# Antibody Fv design against a Nocardioides CDGSH-type iron-binding zinc finger protein

Target sequence: MSTPRPAGGRGEPAGAPSAEETGHPDVILCPGGPMLLRGDHVVTDEDGRRHRTTRPVSAVCRCGKSAIKPWCDGTHKVLPPQARP

Starting Fv, heavy chain (HC) and light chain (LC), each numbered sequentially: VH: EVQLVESGGGLVQPGRSLRLSCAASGFTFSNSNMHWVRQAPGKGLEWVSGIFIGGNATGYADSVKGRFTISRDNAKNSLYLQMNSLRAEDTALYYCAKDLLLGYSPEYDPAVWGQGTMVTVSS VL: DIQMTQSPSSVSASVGDRVTITCRATQGVYYELAWYQQKPGKAPKLLIYAAEFLDSGVPSRFSGSGSGTDFTLTISSLQPEDFATYYCQQDYSVPFTFGGGTKVEIK

Predicted structure:
């Protein structure tokens, strides 16, 4: 999977190639914060439940403390720097 | 239609307290991060406080820490700001706002602001 | 705290002009940057979130770019209804600070 920085975009139709070489990454890992997903995705949480994105950019929890997992609820923003992902 | 209606503003002397309310409708209140933002007359915007969806985290601007307390009542679709030890520099129009932060709602929700309630702190 | 510095503080421009507003953060905020429009006597309105995504219903003449510390809002062809003050806001770290604002006046 490509790891370039995402910006807004559409999910690929069936049979479409990867997002490599787009200049706009589909996934961004924010140091100390969430993973940002551009476009349509289905995220499977730790309990095996499936969640569809509903926004052009979605934030996935990496701090482990969100009340709305798998989505970020902003909790990482109030953690001390050493406790952030 | 999403609506946020602030109330509780008024004229108050320094050192006194005031409690602001924001009544919310037209969306699932418990799924939204909520914020207070103020604007002094003729000045820019200042983020004051926020309370996150789970209610397990709150944040405050340095200028109000220890004096202001944000809270929410999801059963009443209401947001509150308790403002203690008020100072002249707290004079501002106070806005209630929802979902100012990127990507924290499981559903698409645009950021929306109320029309504000005016707080004037003077002798 | 992360301070946000907007430039310019004001600009006078004609209908049809390209207007560029910049916002600089004292620390990196990645893509967690929003732009708001505020007309006199009105509440702010979201224009752009995540540095570059237009909110629903925002005209395509508005665009945002940048990441990290340096961000730009561009109005490609200024219209009379674009007279307003524009604010950036970082939403990376509490407190979620705003820039000082840029007032756009139509000549």
């Amino acid at each position: 999977m490509s790891t370039p920085r995402p910006a807004g975009g559409r999910g690929e139709p069936a049979g479409a190639p990867s997002a490599e070489e787009t200049g706009h990454p589909d996934v961004i890992l924010c140091p100390g914060g969430p993973m940002l997903l551009r476009g349509d995705h289905v995220v499977t949480d730790e309990d095996g439940r499936r969640h569809r994105t509903t926004r052009p950019v979605s934030a996935v929890c990496r701090c482990g403390k969100s009340a709305i997992k798998p989505w970020c609820d902003g909790t990482h923003k109030v953690l001390p720097p050493q406790a952030r992902p | 239609e999403v609506q946020l209606v602030e109330s509780g503003g008024g004229l108050v002397q320094p050192g006194r307290s005031l409690r602001l309310s924001c009544a919310a409708s037209g969306f699932t209140f418990s799924n939204s991060n909520m914020h207070w933002v103020r604007q002094a007359p003729g000045k820019g915007l200042e983020w004051v406080s926020g309370i996150f969806i789970g209610g397990n985290a709150t944040g405050y601007a340095d200028s109000v820490k220890g004096r202001f307390t944000i809270s929410r009542d999801n059963a009443k679709n209401s947001l509150y700001l308790q403002m203690n030890s008020l100072r002249a520099e707290d004079t501002a129009l106070y806005y209630c706002a929802k979902d100012l932060l990127l990507g924290y709602s499981p559903e698409y929700d645009p950021a929306v602001w109320g029309q504000g309630t005016m707080v004037t702190v003077s002798s | 705290d992360i301070q946000m510095t907007q430039s310019p503080s004001s600009v006078s421009a004609s209908v049809g002009d390209r207007v560029t507003i910049t916002c600089r953060a004292t620390q990196g905020v990645y893509y967690e940057l929003a732009w708001y429009q505020q007309k006199p006597g009105k509440a702010p309105k979201l224009l752009i979130y995540a540095a570059e995504f237009l909110d629903s219903g925002v005209p395509s003449r508005f665009s945002g770019s940048g990441s990290g510390t340096d961000f730009t809002l561009t109005i490609s062809s200024l219209q009379p209804e674009d007279f307003a003050t524009y604010y950036c806001q970082q939403d990376y770290s509490v407190p979620f600070t705003f820039g000082g604002g840029t007032k756009v006046e139509i000549k």

All structures were computed, and the binding outcomes are predictions drawn from those models, not measurements.

## The HC loops and their LC neighbors

For this binder, HC Y104N/LC Y49F was predicted to be roughly binding-neutral. HC N104 lay against target W71, whereas the tyrosine had met C72 and K77. LC 49 went from grazing target P56 to resting on V57. The pose shifted and other contacts fell away, perhaps offsetting the gains. The starting Fv remained the working design.

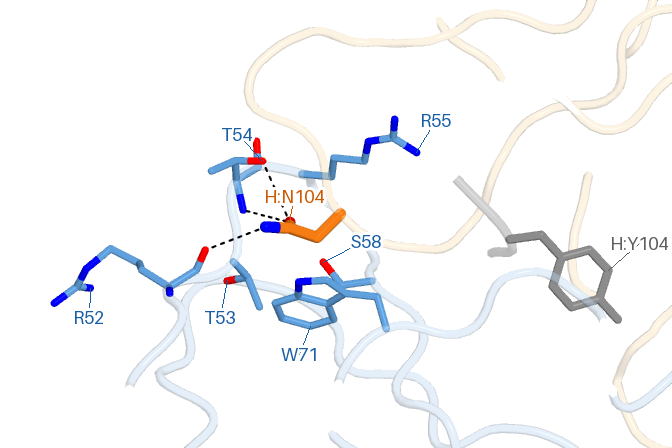
HC Y104N near target T54, R55 and W71, with the old side chain in gray, the new one in orange and target residues in blue. Only one of the repeated predictions is pictured each time, with dashes for its possible hydrogen bonds; the text goes by what most predictions agree on, which may be fewer bonds.

The HC F52G/LC Y92F candidate was expected to bind worse. Glycine removed the ring covering target G74 and V78, and phenylalanine lacked the hydroxyl for LC Y92's hydrogen bond to the target P31 backbone. The complex could not be modeled reliably, leaving the cause uncertain.

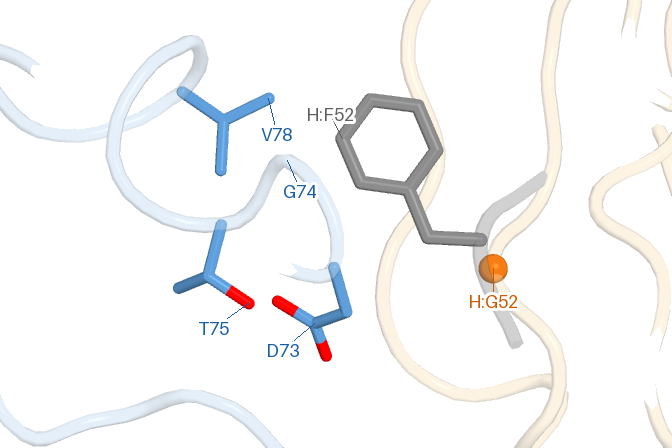
HC F52G overlaid on the earlier pose, near target G74 and V78.

## Around target K77 and V78

The bottom line on HC G54S/LC F96Y was improved predicted binding. LC Y96 kept the ring contact with target K77 and added a hydrogen bond. HC 54, previously brushing target A67, made no consistent contact as serine. A polar partner for the lysine was the likelier explanation, though neither substitution was tested alone. Both entered the working design.

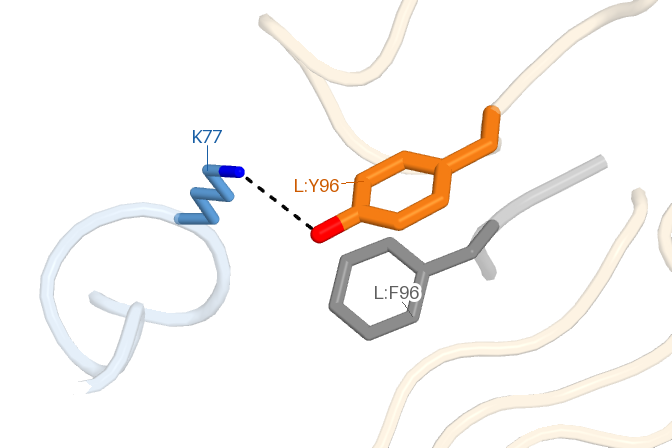
LC F96Y beside target K77.

HC A57F/L101W hindered binding in the model. HC F57 sat more fully against target V78, but HC W101 only skimmed C72 and D73, losing leucine's contact with I68 and its backbone hydrogen bond to R55. The pose moved, suggesting that the added bulk fitted poorly.

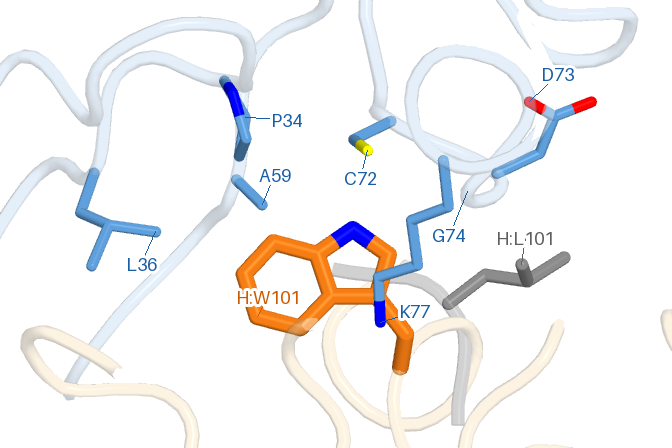
HC L101W near target C72 and D73, with the earlier binder overlaid on the new pose.

The LC Y92Q/Y96E candidate was predicted to bind better. LC Q92 gave up the hydrogen bond to the target P31 backbone, while LC E96 replaced tyrosine's contacts with a salt bridge to target K77. HC F52 also settled against that lysine. Charge pairing plausibly outweighed the lost bond, and both substitutions were carried forward.

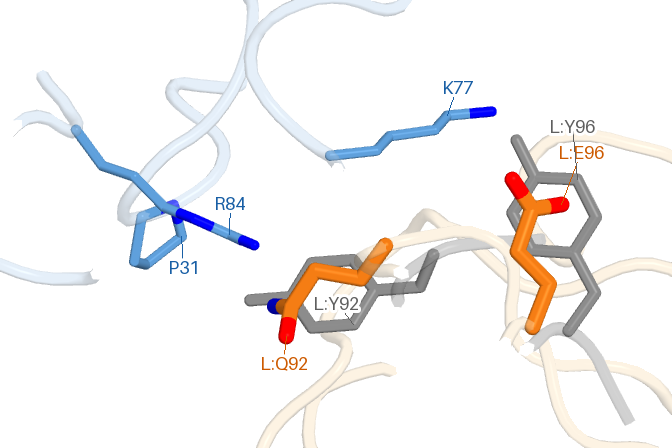
LC Y92Q/Y96E with target P31, K77 and R84.

## The flanks at target I68 and R55

For HC I53R, the result was much poorer predicted binding. Isoleucine had nestled against target I68, whereas arginine only brushed A67 and D73 and formed no salt bridge. The pose shifted, and neighboring HC F52 left target K77 and V78. A long, charged side chain apparently suited this spot badly.

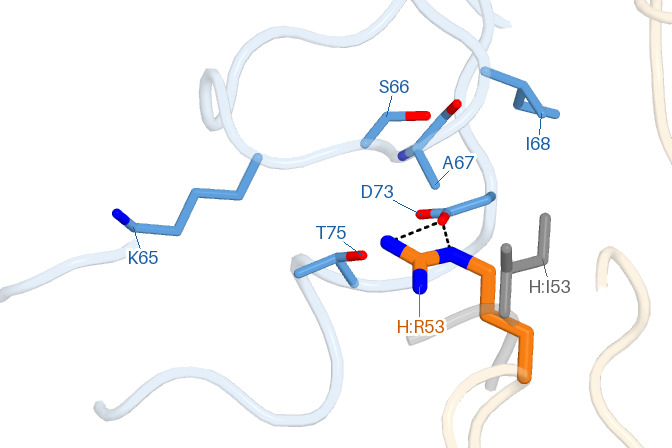
HC I53R near target A67, I68 and D73.

LC Y49R/F53W also greatly hindered modeled binding. LC W53 reached target I28 and L36 while keeping R38 and V57, but lost P56. LC R49 traded tyrosine's contact with target V57 for a position close to R55. Repulsion between the arginines may have contributed, and CDR-H3 lost contacts nearby.

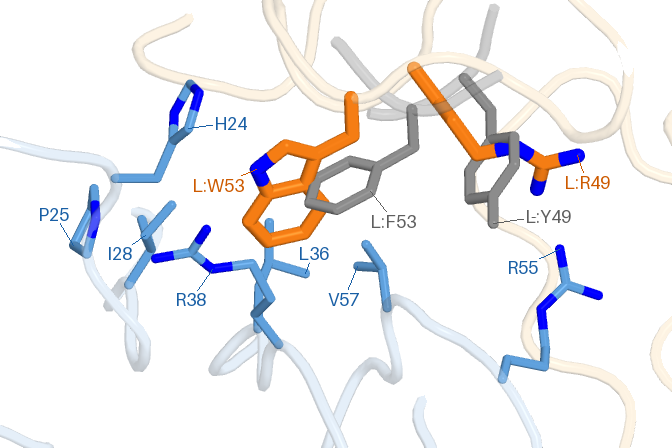
LC Y49R/F53W with target I28, L36, R38, R55 and V57.

The HC G103T candidate was expected to bind worse. Glycine had lightly touched target T54 and W71; threonine instead grazed R55, C72 and D73. HC L101 lost target D73 and HC L102 lost R55 and S58, suggesting that the loop, as it then stood, accommodated threonine poorly.

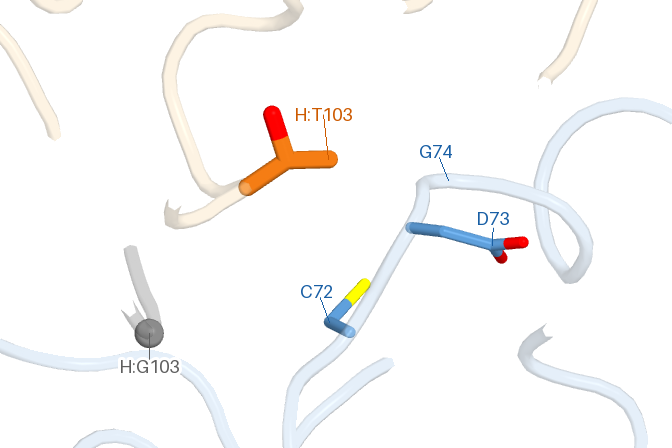
HC G103T near target C72, D73 and G74, with the earlier binder overlaid on the new pose.

## CDR-H1 and the LC loops

HC N33K/LC S93E came down to poorer predicted binding. HC N33 had hydrogen-bonded to the target D73 backbone; lysine lost that bond and brought a positive charge near target K77, probably an unfavorable pairing. LC E93 made no lasting contact, although serine had brushed target K77 and R84.

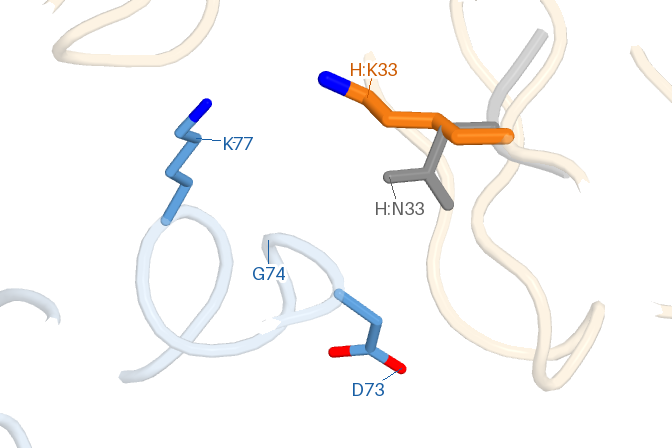
HC N33K near target D73, G74 and K77.

For this binder, HC N33S/LC D91Y was predicted to hinder binding. HC S33 still bonded to the target D73 backbone, and LC 91 kept its backbone hydrogen bond to target K77. Those contacts did not explain the decline, though an acid near K77 was gone and CDR-H3 loosened around target T54, R55 and S58.

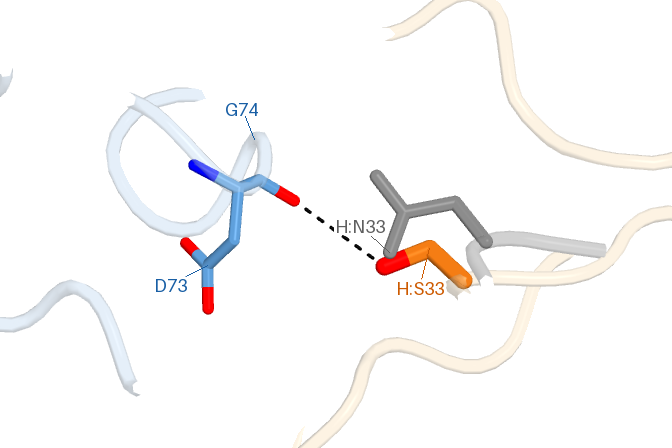
HC N33S beside target D73 and G74.

The HC N33F/LC S93Y candidate bound worse in the model. Both rings lay against target K77, and LC Y93 also contacted and hydrogen-bonded to R84, which serine had only skimmed. However, HC 33 lost its bond to target D73, and CDR-H3 lost contacts with T54, R55 and D73. The gains apparently did not cover those losses.

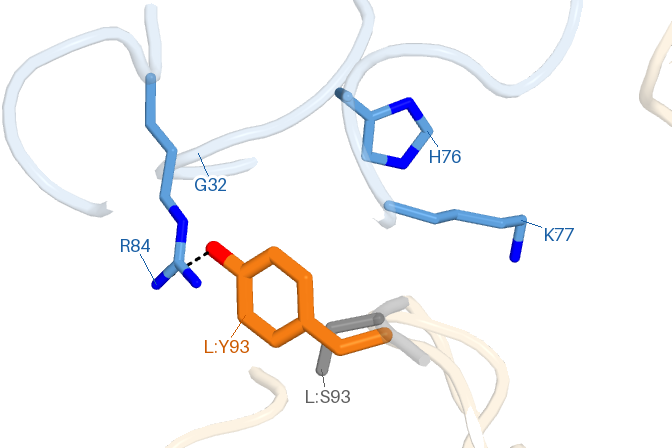
LC S93Y near target K77 and R84.

The verdict on LC Y30G/Y31D was poorer predicted binding. LC Y30 had covered target P31, and LC Y31 had covered I28 and L36. Their replacements made only glancing contact, probably leaving this nonpolar patch exposed.

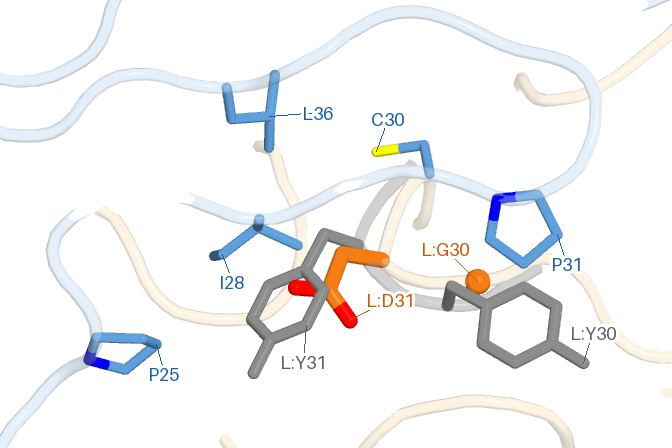
LC Y30G/Y31D near target I28, P31 and L36.

## CDR-H3 and the surrounding contacts

HC L100I was predicted to help binding. Leucine had only grazed target R55, whereas isoleucine rested against it. Branching closer to the backbone may have given a snugger fit. The substitution joined the working design.

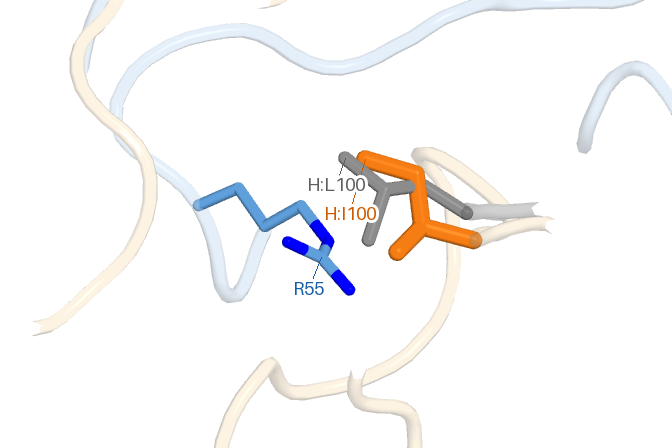
HC L100I beside target R55.

The HC A57E/LC D91P candidate was expected to bind worse. HC 57 still met target V78, and LC 91 retained its backbone hydrogen bond to target K77, so the contacts offered no explanation. Placing a charge beside valine, removing an acid near K77 or constraining the loop could each have mattered.

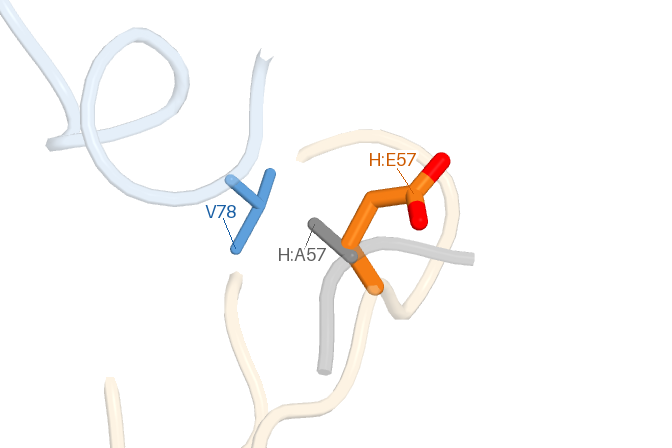
HC A57E beside target V78.

The bottom line on HC G103T/Y104N was improved predicted binding. HC T103 rested on target W71, which glycine had only brushed. HC N104 gave up tyrosine's contacts with target I68 and R55 but kept the backbone bond to T54. It also lay against T54 and W71 and hydrogen-bonded to W71 and the R52 backbone. Elsewhere, HC Y108 took up target I68, and LC Y49 bonded to R55 as HC I100 left it.

Both substitutions were kept. G103T alone had been unfavorable, and Y104N had been neutral alongside LC Y49F. The two therefore seemed to cooperate, although the rest of the binder had also changed.

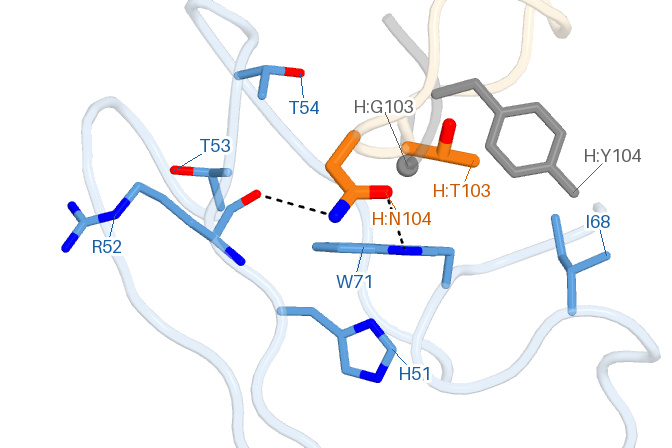
HC G103T/Y104N with target R52, T54, I68 and W71.

For this binder, HC L101P/N104Y severely hindered modeled binding. HC P101 lost leucine's contact with target D73. HC Y104 abandoned asparagine's hydrogen bonds and lay against target A59, C72, D73, G74 and K77. The pose shifted and HC L102 lost target S58 and A59, so the pair probably disrupted the loop's fit.

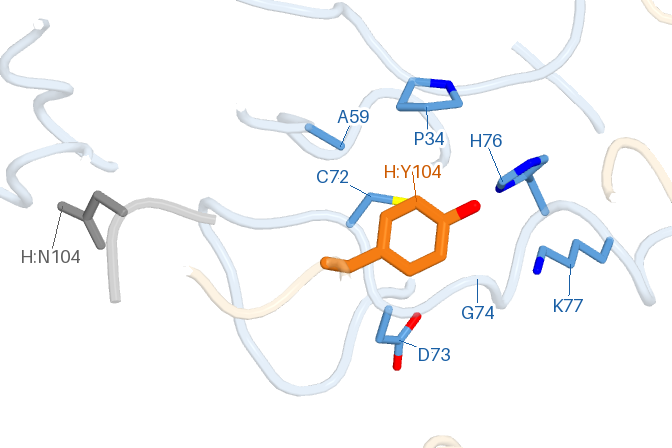
HC N104Y near target A59, C72 and K77, with the earlier binder overlaid on the new pose.

The HC I53R/LC E96Y candidate was predicted to bind far worse. HC 53 only skimmed target A67, I68 and D73, before and after. LC Y96 lost the salt bridge to target K77, though LC E32 and D91 formed their own. Because I53R alone had been very damaging, the cost of E96Y could not be separated.

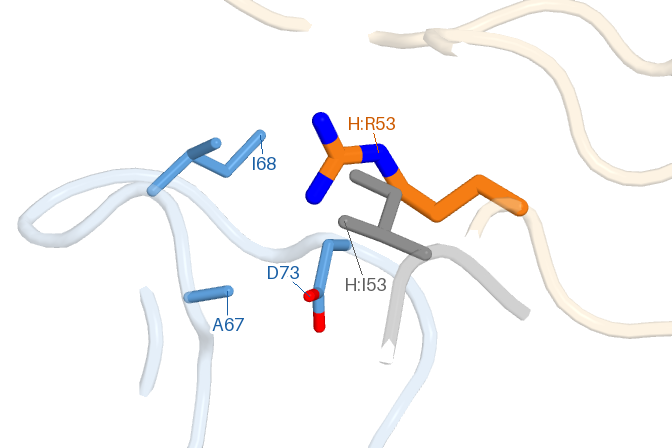
HC I53R with target A67, I68 and D73.

## The resulting interface

The best design carried HC G54S/L100I/G103T/Y104N and LC Y92Q/F96E. It was predicted to bind far better than the start, with a confidently modeled interface.

Final sequence: VH: EVQLVESGGGLVQPGRSLRLSCAASGFTFSNSNMHWVRQAPGKGLEWVSGIFISGNATGYADSVKGRFTISRDNAKNSLYLQMNSLRAEDTALYYCAKDILLTNSPEYDPAVWGQGTMVTVSS VL: DIQMTQSPSSVSASVGDRVTITCRATQGVYYELAWYQQKPGKAPKLLIYAAEFLDSGVPSRFSGSGSGTDFTLTISSLQPEDFATYYCQQDQSVPETFGGGTKVEIK

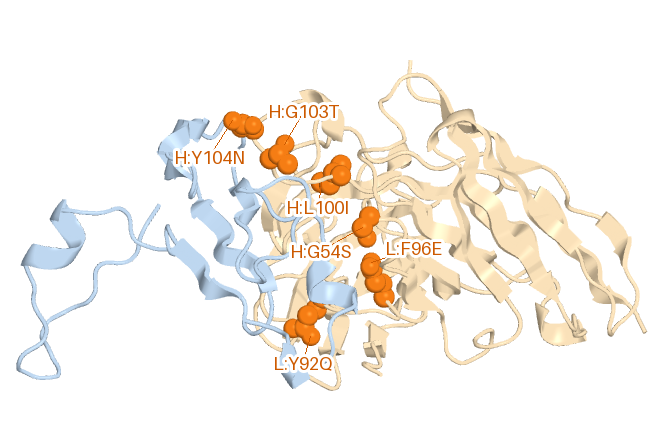
The final complex, with the target in pale blue, the binder in pale orange and the side chains that differ from the start as orange spheres.

## What the predictions favor

Target K77 favored acidic and polar partners: a salt bridge from LC E96 and backbone hydrogen bonds from LC D91 and V94, with the HC F52 ring covering G74, K77 and V78. Target R55 and R38 likewise paired with acids, HC D109 and LC E52.

In CDR-H3, the predictions favored isoleucine at HC 100, leucines at 101 and 102 against target D73 and A59, and threonine with asparagine at 103 and 104 around target T54 and W71. HC N33 supplied a small polar partner for the target D73 backbone. Aromatics suited the nonpolar surfaces, with LC Y30 and Y31 over target P31, I28 and L36, LC Y49 and F53 over V57, and HC Y108 over I68.

The models argued against arginine at HC 53, and against HC G103T while tyrosine occupied 104. Less certainly, since these came in paired substitutions, they disfavored positive charges near target R55 or K77, tryptophan or proline at HC 101, replacing LC D91, and removing the rings at HC 52 or LC 30 and 31.